Nanobody mutations against a VRR-NUC domain-containing protein

The target was a VRR-NUC domain-containing protein from Bacillota.

Target sequence: MKAPSESAEQIELFRWAGYSRGKYPELELMHHIPNGGKRSEIEAARFKREGVLAGVSDIFLPVARGKYHGLYIEMKAQKGKVSDHQKWWIEEVTKQGYLAEVCYGWEMAKDVIVNYLEVTL

Starting nanobody sequence: QVQLQESGGGLVQAGGSLRLSCAASGRTSSINSMGWFRQAPGKEREFVATIRLDIGLTYYTDSVKGRFTISRDNAKNTVYLQMNSLKPDDTAVYYCAASTAASVLGPNEEQKDYWGQGTQVTVSS

Structure prediction before any mutation:
């Protein structure tokens, strides 16, 4: 059986998030930042002029907890690799007071999100 | 640069408990997370648990959830693994690991910068 794709993992995470909004209402704010996909050269140039930025994490939860302003998640399939652009983004938003994590599969991402939302300071 | 020293391993009967310690020394201010891996005879080393040192955020492999608890004492540069309800399948050498990366909870051992020598845990039936 093939391991789920990164897209399949992300879809499952948002299905869980939809189901879990009763317990964690903050999940209403969680969203995908669409930075990828196949594009014509004309579309790619337009998106670049519109401010698409390489390396931006797939998922943002703009909910403050403790000293952190929000949580970025870079979603990966189990054997996915983190690009240099993605490492750069993670490092930079960490400097700005965001928590950022690379998550291998939706269940890891779920655990990270739940732990983040349950942080008390 | 950083040295990790495990302690607290030993022999215990199934259903029992042990607490492992990992003390970090050297240039510890660069460490963002610490955690535990284990290797049973004839198996690949596997992830057990990790903790972010700045905020106490934790992540566990599924087989230990609810039984194992990772915790930290930043004043002593030490993390602990409280292992309860031990099973024979938990028998392994347990290794402490540390990471300097900004994203630090992942289970991938290739992203861990420092490793301890390991401590043996043996759970008898």
């Amino acid at each position: 059986m093939k391991a789920p794709s990164e897209s399949a993992e992300q879809i499952e995470l948002f299905r869980w998030a939809g189901y879990s909004r009763g317990k964690y209402p903050e999940l209403e704010l969680m969203h995908h930042i669409p930075n990828g996909g196949k594009r014509s050269e004309i579309e790619a140039a337009r998106f670049k002029r519109e401010g698409v930025l390489a390396g931006v994490s797939d998922i943002f939860l703009p909910v403050a907890r403790g000293k952190y302003h929000g949580l970025y998640i870079e979603m990966k399939a189990q054997k996915g690799k983190v690009s240099d652009h993605q490492k750069w983004w993670i490092e930079e938003v960490t400097k700005q007071g965001y928590l950022a994590e690379v998550c291998y599969g939706w269940e890891m991402a779920k655990d990270v999100i739940v732990n983040y939302l349950e942080v008390t300071l | 640069q950083v040295q990790l020293q495990e302690s607290g391993g030993g022999l215990v009967q199934a259903g029992g408990s042990l607490r492992l310690s990992c003390a970090a020394s050297g240039r510890t201010s660069s460490i963002n997370s610490m955690g535990w891996f284990r290797q049973a005879p004839g198996k690949e080393r596997e992830f057990v648990a990790t903790i972010r040192l700045d905020i106490g955020l934790t992540y566990y492999t599924d087989s230990v959830k609810g039984r194992f608890t990772i915790s930290r004492d930043n004043a002593k540069n030490t993390v602990y693994l409280q292992m309860n309800s031990l099973k024979p399948d938990d028998t392994a050498v347990y290794y402490c690991a540390a990471s300097t990366a900004a994203s630090v909870l992942g289970p991938n051992e290739e992203q861990k910068d420092y490793w301890g020598q390991g401590t043996q845990v043996t759970v008898s039936s």

All structures and changes in binding were predicted by computer, and none was measured experimentally.

1. The first candidate changed binder threonine 58 to glutamate in CDR2, where the threonine only grazed target Asn115. It ranked about level with the starting design, which remained the running best. Glu58 made no lasting target contact, so its charge probably mattered little.

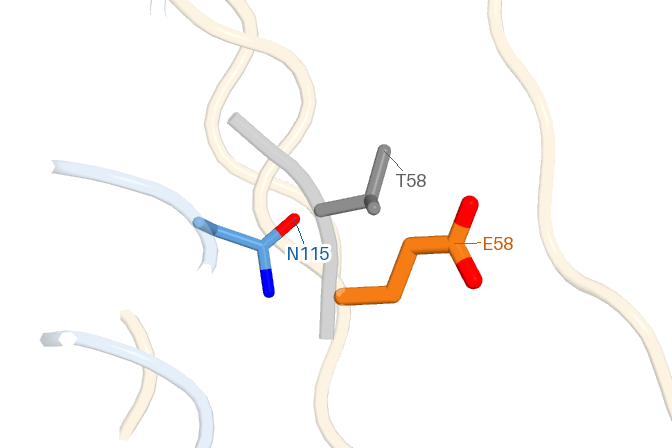
Threonine 58 to glutamate beside target Asn115, with the old side chain gray, the new one orange and the target residue blue. These views use one predicted model apiece and draw its polar contacts as dashes; only those that persist from model to model count as bonds in the text.

2. In CDR3, serine 103 to aspartate replaced a residue that hydrogen-bonded to target Glu101 and the backbone of target Val102. The mutation was computed to be unfavorable and was dropped. The binder could not be placed reliably, leaving its contacts unknown, but a carboxylate beside Glu101 would plausibly be repelled.

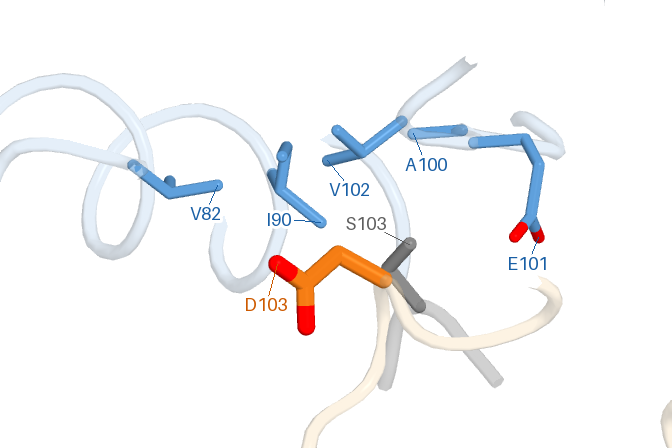
Serine 103 to aspartate, with target Ile90, Glu101 and Val102.

3. Isoleucine 55 to arginine altered a CDR2 residue that rested against target Tyr68 and Val119. This candidate ranked far lower than the running best. No trustworthy binding geometry emerged, though a long, charged side chain seemed a poor match for those largely nonpolar partners.

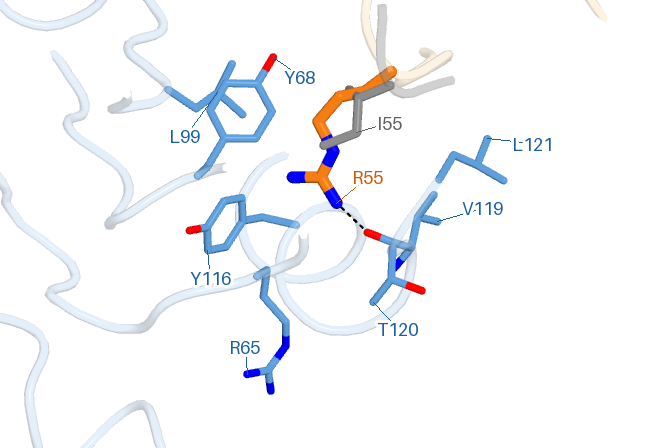
Isoleucine 55 to arginine, with target Arg65, Tyr68 and Val119.

4. Leucine 57 to isoleucine reshaped a CDR2 side chain lying against target Asn115. The mutation was expected to enhance affinity and entered the running best. Ile57 kept that contact, while binder Arg52 gained a hydrogen bond to target Tyr68 and binder Asp54 gained packing and a salt bridge with target Lys67. Branching nearer the backbone may have settled the loop in a better position.

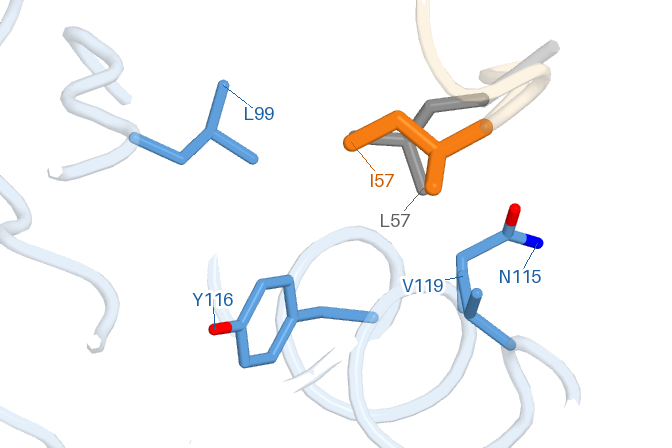
Leucine 57 to isoleucine, with target Asn115, Tyr116 and Val119.

5. Binder valine 104 to tyrosine enlarged a CDR3 residue whose backbone hydrogen-bonded to target Glu101. The candidate ranked lower and was set aside. The tyrosine only brushed Glu101, binder Ser103 lost its own hydrogen bond to that residue, and binder Leu105 left target Val112. The bulky ring probably displaced this stretch of the loop.

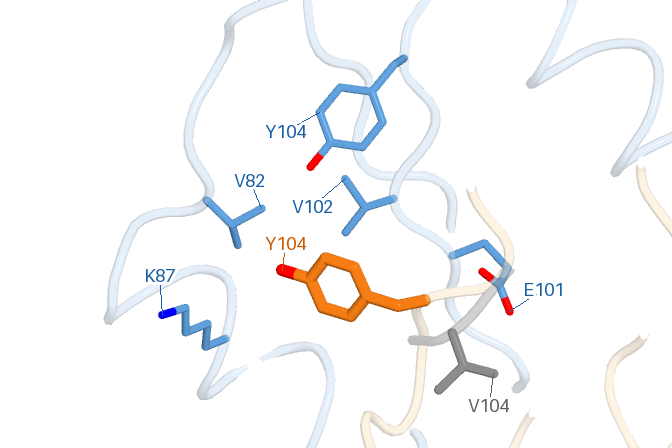
Binder valine 104 to tyrosine, with target Glu101, Val102 and Tyr104.

6. Isoleucine 55 to leucine moved a branch in the side chain touching target Tyr68 and Val119. This was expected to hurt, so isoleucine stayed. Leu55 kept both partners and added target Tyr116, but binder Asp54 lost its salt bridge to target Lys67, and binder Leu105 parted from target Val112. Shape apparently mattered here as well as hydrophobicity.

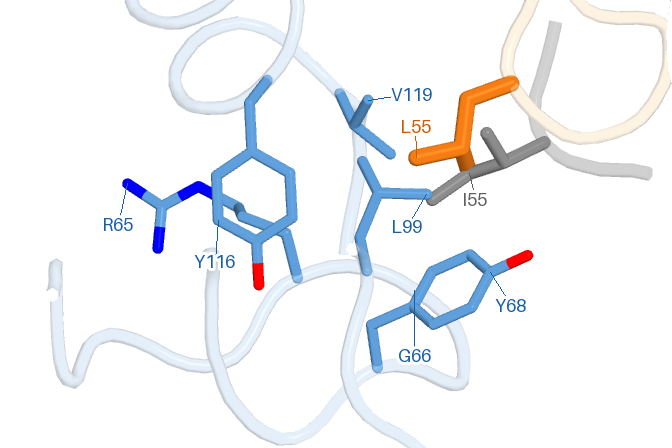
Isoleucine 55 to leucine, with target Tyr68, Tyr116 and Val119.

7. Binder asparagine 108 to arginine replaced a CDR3 residue that lay against target Tyr104 and hydrogen-bonded to it. Computed to be favorable, the mutation joined Ile57 in the running best. Arg108 gave up that hydrogen bond but stayed against the ring and bonded to the backbone of target Gln78 and Gly80. Its length likely brought hydrogen-bond donors within reach of that loop's carbonyls.

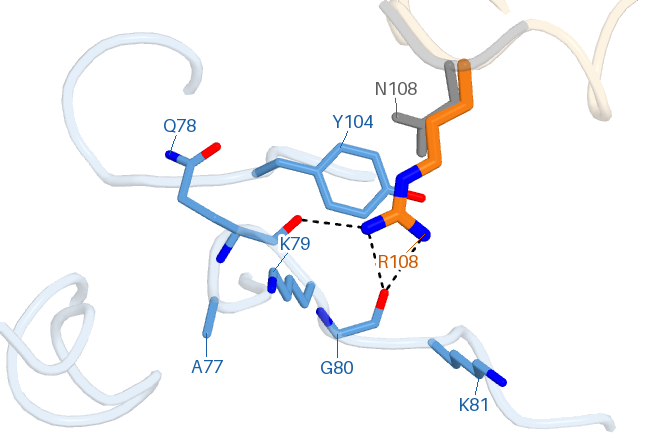
Asparagine 108 to arginine, with target Gln78, Gly80 and Tyr104.

8. Isoleucine 57 to histidine changed a residue that now touched target Asn115 and Tyr116. The mutation was expected to reduce affinity sharply and was discarded. His57 kept both contacts and reached target Val119, yet binder Arg52 lost its hold on target Tyr68 and Leu99, and binder Asp54 no longer packed against target Lys67. The polar ring may have shifted CDR2 at a cost that new contacts could not repay.

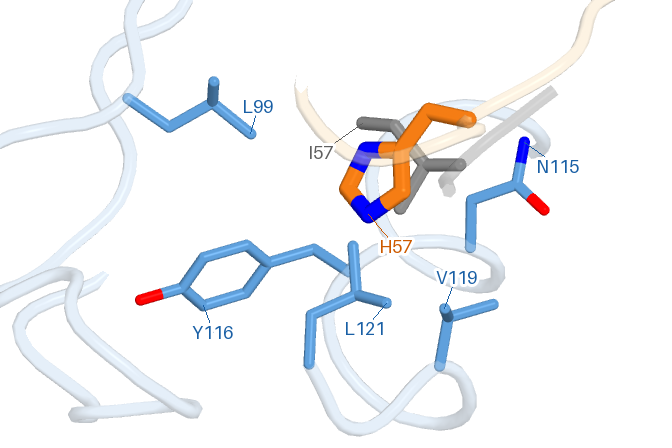
Isoleucine 57 to histidine, with target Asn115, Tyr116 and Val119.

9. Binder arginine 108 to lysine exchanged the side chain that touched target Tyr104 and bonded to the backbone of target Gln78 and Gly80. Predicted affinity was essentially unchanged, and arginine was retained. Lys108 kept the Tyr104 and Gln78 contacts, suggesting that a long, positive side chain sufficed without the Gly80 bond.

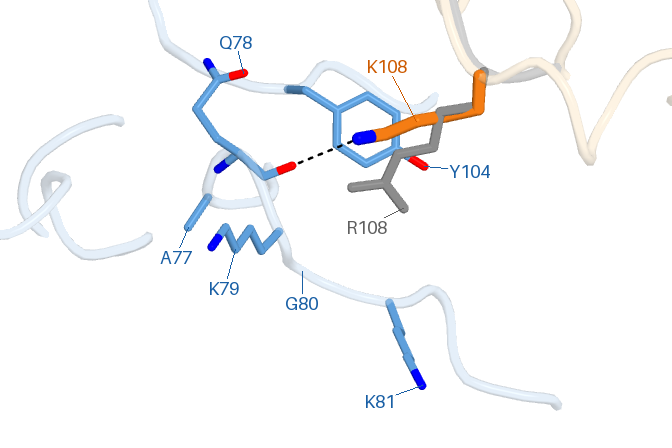
Arginine 108 to lysine, with target Gln78, Gly80 and Tyr104.

10. In CDR1, serine 33 to glycine removed a side chain that had no consistent contact with the target. The candidate ranked higher and became the running best, carrying Ile57 and Arg108 with it. Gly33 had no stable contact either, while binder Ser103 traded packing against target Ile90 for target Glu101. The contacts did not clearly explain the gain, though an indirect effect on loop shape was possible.

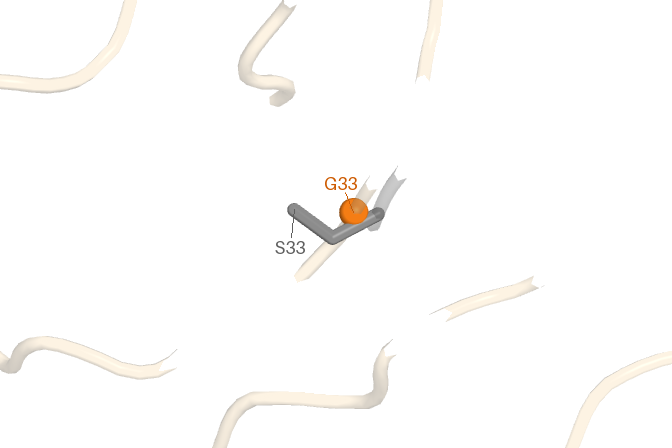
Serine 33 to glycine, with no target residue near enough to be drawn.

11. Threonine 58 to arginine changed a residue that by now hydrogen-bonded to target Asn115 through both backbone and side chain. The mutation was computed to be neutral and was not kept. Arg58 preserved only the backbone bond. As with glutamate earlier, the side chain seemed to count for little.

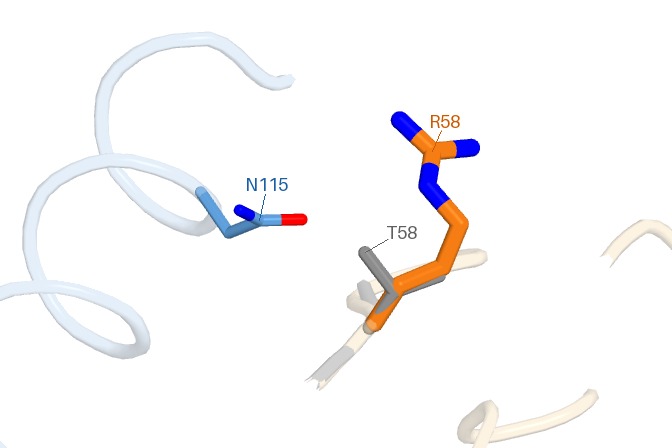
Threonine 58 to arginine, with target Asn115.

12. Arginine 52 to histidine replaced a CDR2 residue that leaned on target Leu99 and formed a salt bridge with target Glu101. The ranking hardly moved, and the running best stood. His52 still touched Leu99 but lacked the salt bridge, and binder Asp54 lost its packing against target Lys67. The Glu101 salt bridge therefore appeared dispensable.

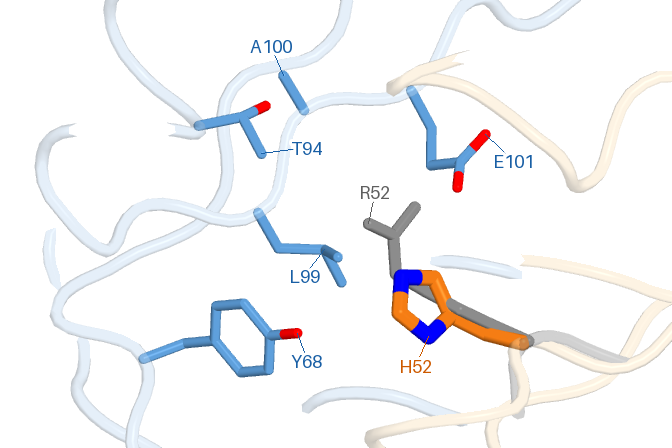
Arginine 52 to histidine, with target Leu99 and Glu101.

13. Leucine 105 to phenylalanine enlarged a CDR3 residue that sat against target Glu101 and Val112, with a backbone hydrogen bond to Glu101. It was expected neither to help nor to hurt, so leucine stayed. Phe105 kept those contacts, although binder Ser103 lost its hydrogen bonds to target Glu101 and Val102, and binder Pro107 left target Met108. The larger nonpolar surface may have offset those losses.

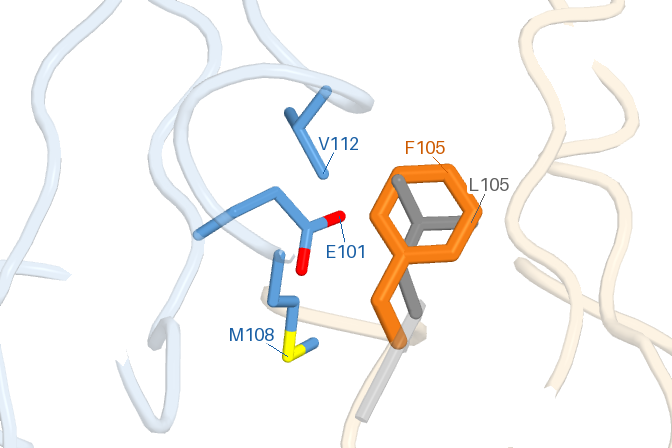
Leucine 105 to phenylalanine, with target Glu101, Met108 and Val112.

14. Isoleucine 57 to aspartate put a charge where the isoleucine rested on target Asn115. The mutation was computed to be strongly unfavorable and was rejected. Asp57 still touched Asn115 and added a hydrogen bond to it, but binder Asp54 lost its salt bridge to target Lys67 and its packing against Lys67 and target Tyr68. Together with the histidine result, this suggested that CDR2 needed a nonpolar residue here to sit properly.

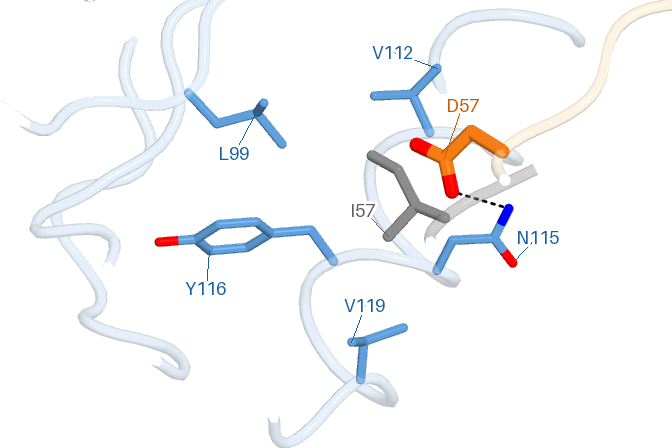
Isoleucine 57 to aspartate, with target Val112, Asn115 and Tyr116.

15. Tyrosine 59 to aspartate removed a CDR2 ring lying against target Met108 and Asp111. This candidate ranked lower than the running best. Asp59 still touched Met108, but binder Pro107 no longer did. The new carboxylate also sat close to target Asp111, making charge repulsion a likely cause.

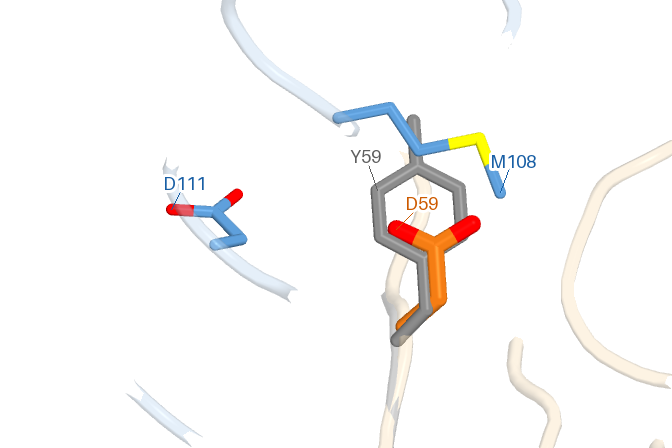
Tyrosine 59 to aspartate, with target Met108 and Asp111.

16. Isoleucine 55 to threonine put a smaller, polar residue at the contact with target Tyr68 and Val119. The mutation was expected to hurt greatly and was dropped. Thr55 reached Tyr68 but not Val119, and binder Asp54 lost its Tyr68 packing and its salt bridge to target Lys67. Threonine shared isoleucine's branch point but probably lacked the nonpolar bulk this patch required.

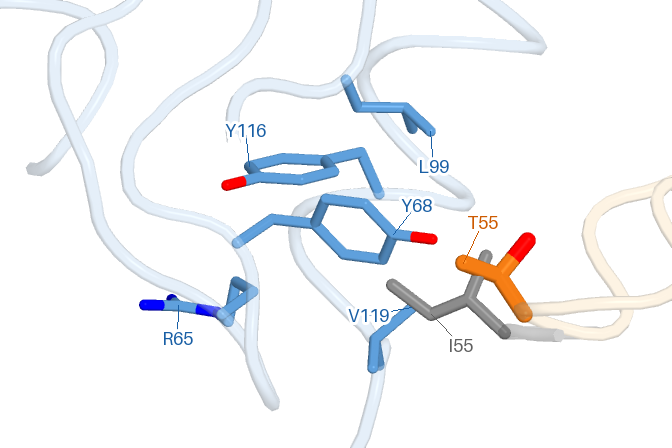
Isoleucine 55 to threonine, with target Tyr68 and Val119.

17. Leucine 105 to glycine deleted the side chain that pressed against target Glu101 and Val112. The candidate ranked far lower, leaving the running best unchanged. Gly105 held only the backbone hydrogen bond to Glu101, and binder Asp54 again separated from target Lys67. Since phenylalanine had been tolerated, lost hydrophobic bulk and a looser loop were the likely reasons.

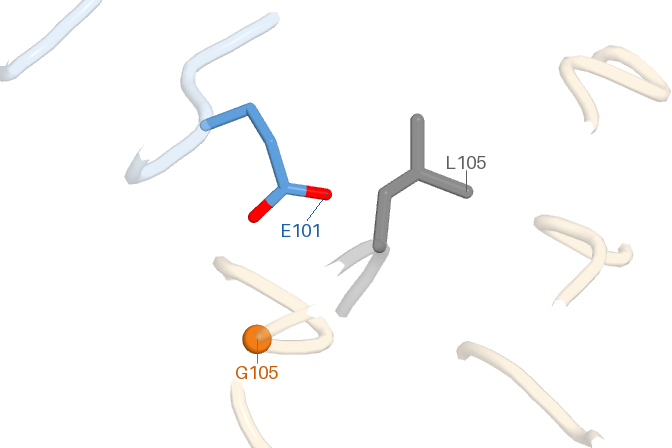
Leucine 105 to glycine, with target Glu101 and the old binder overlaid on the new pose.

The overall best was candidate 10, which combined leucine 57 to isoleucine, asparagine 108 to arginine and serine 33 to glycine. It ranked far higher than the starting design, and its interface was predicted with confidence.

Final nanobody sequence: QVQLQESGGGLVQAGGSLRLSCAASGRTSSINGMGWFRQAPGKEREFVATIRLDIGITYYTDSVKGRFTISRDNAKNTVYLQMNSLKPDDTAVYYCAASTAASVLGPREEQKDYWGQGTQVTVSS

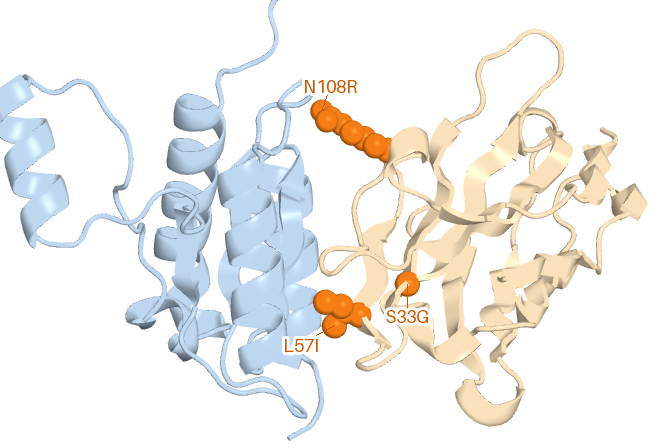
The whole final complex, with the target pale blue, the binder pale orange and the side chains that differ from the start as orange spheres.

In CDR2, the predictions favored isoleucine at binder position 55, against target Tyr68 and Val119, and at position 57, against target Asn115. Even leucine ranked lower at both. Binder Tyr59 suited target Met108 and Asp111 better than aspartate did. The salt bridge from binder Asp54 to target Lys67 vanished in several lower-ranked candidates, though its contribution was never tested alone.

In CDR3, the predictions favored keeping binder Ser103, Val104 and Leu105 hydrogen-bonded to target Glu101, with a large hydrophobic side chain at 105 to meet target Val112. Binder position 108 did best with arginine or lysine, lying against target Tyr104 and reaching the backbone of target Gln78. Elsewhere in the binder, glycine was preferred to serine at 33, while positions 52 and 58 tolerated the replacements tried.

The predictions argued against polar or charged residues at binder positions 55 and 57, aspartate at 59 or 103 near the target's acidic side chains, a bulky tyrosine at 104, and removal of the side chain at 105.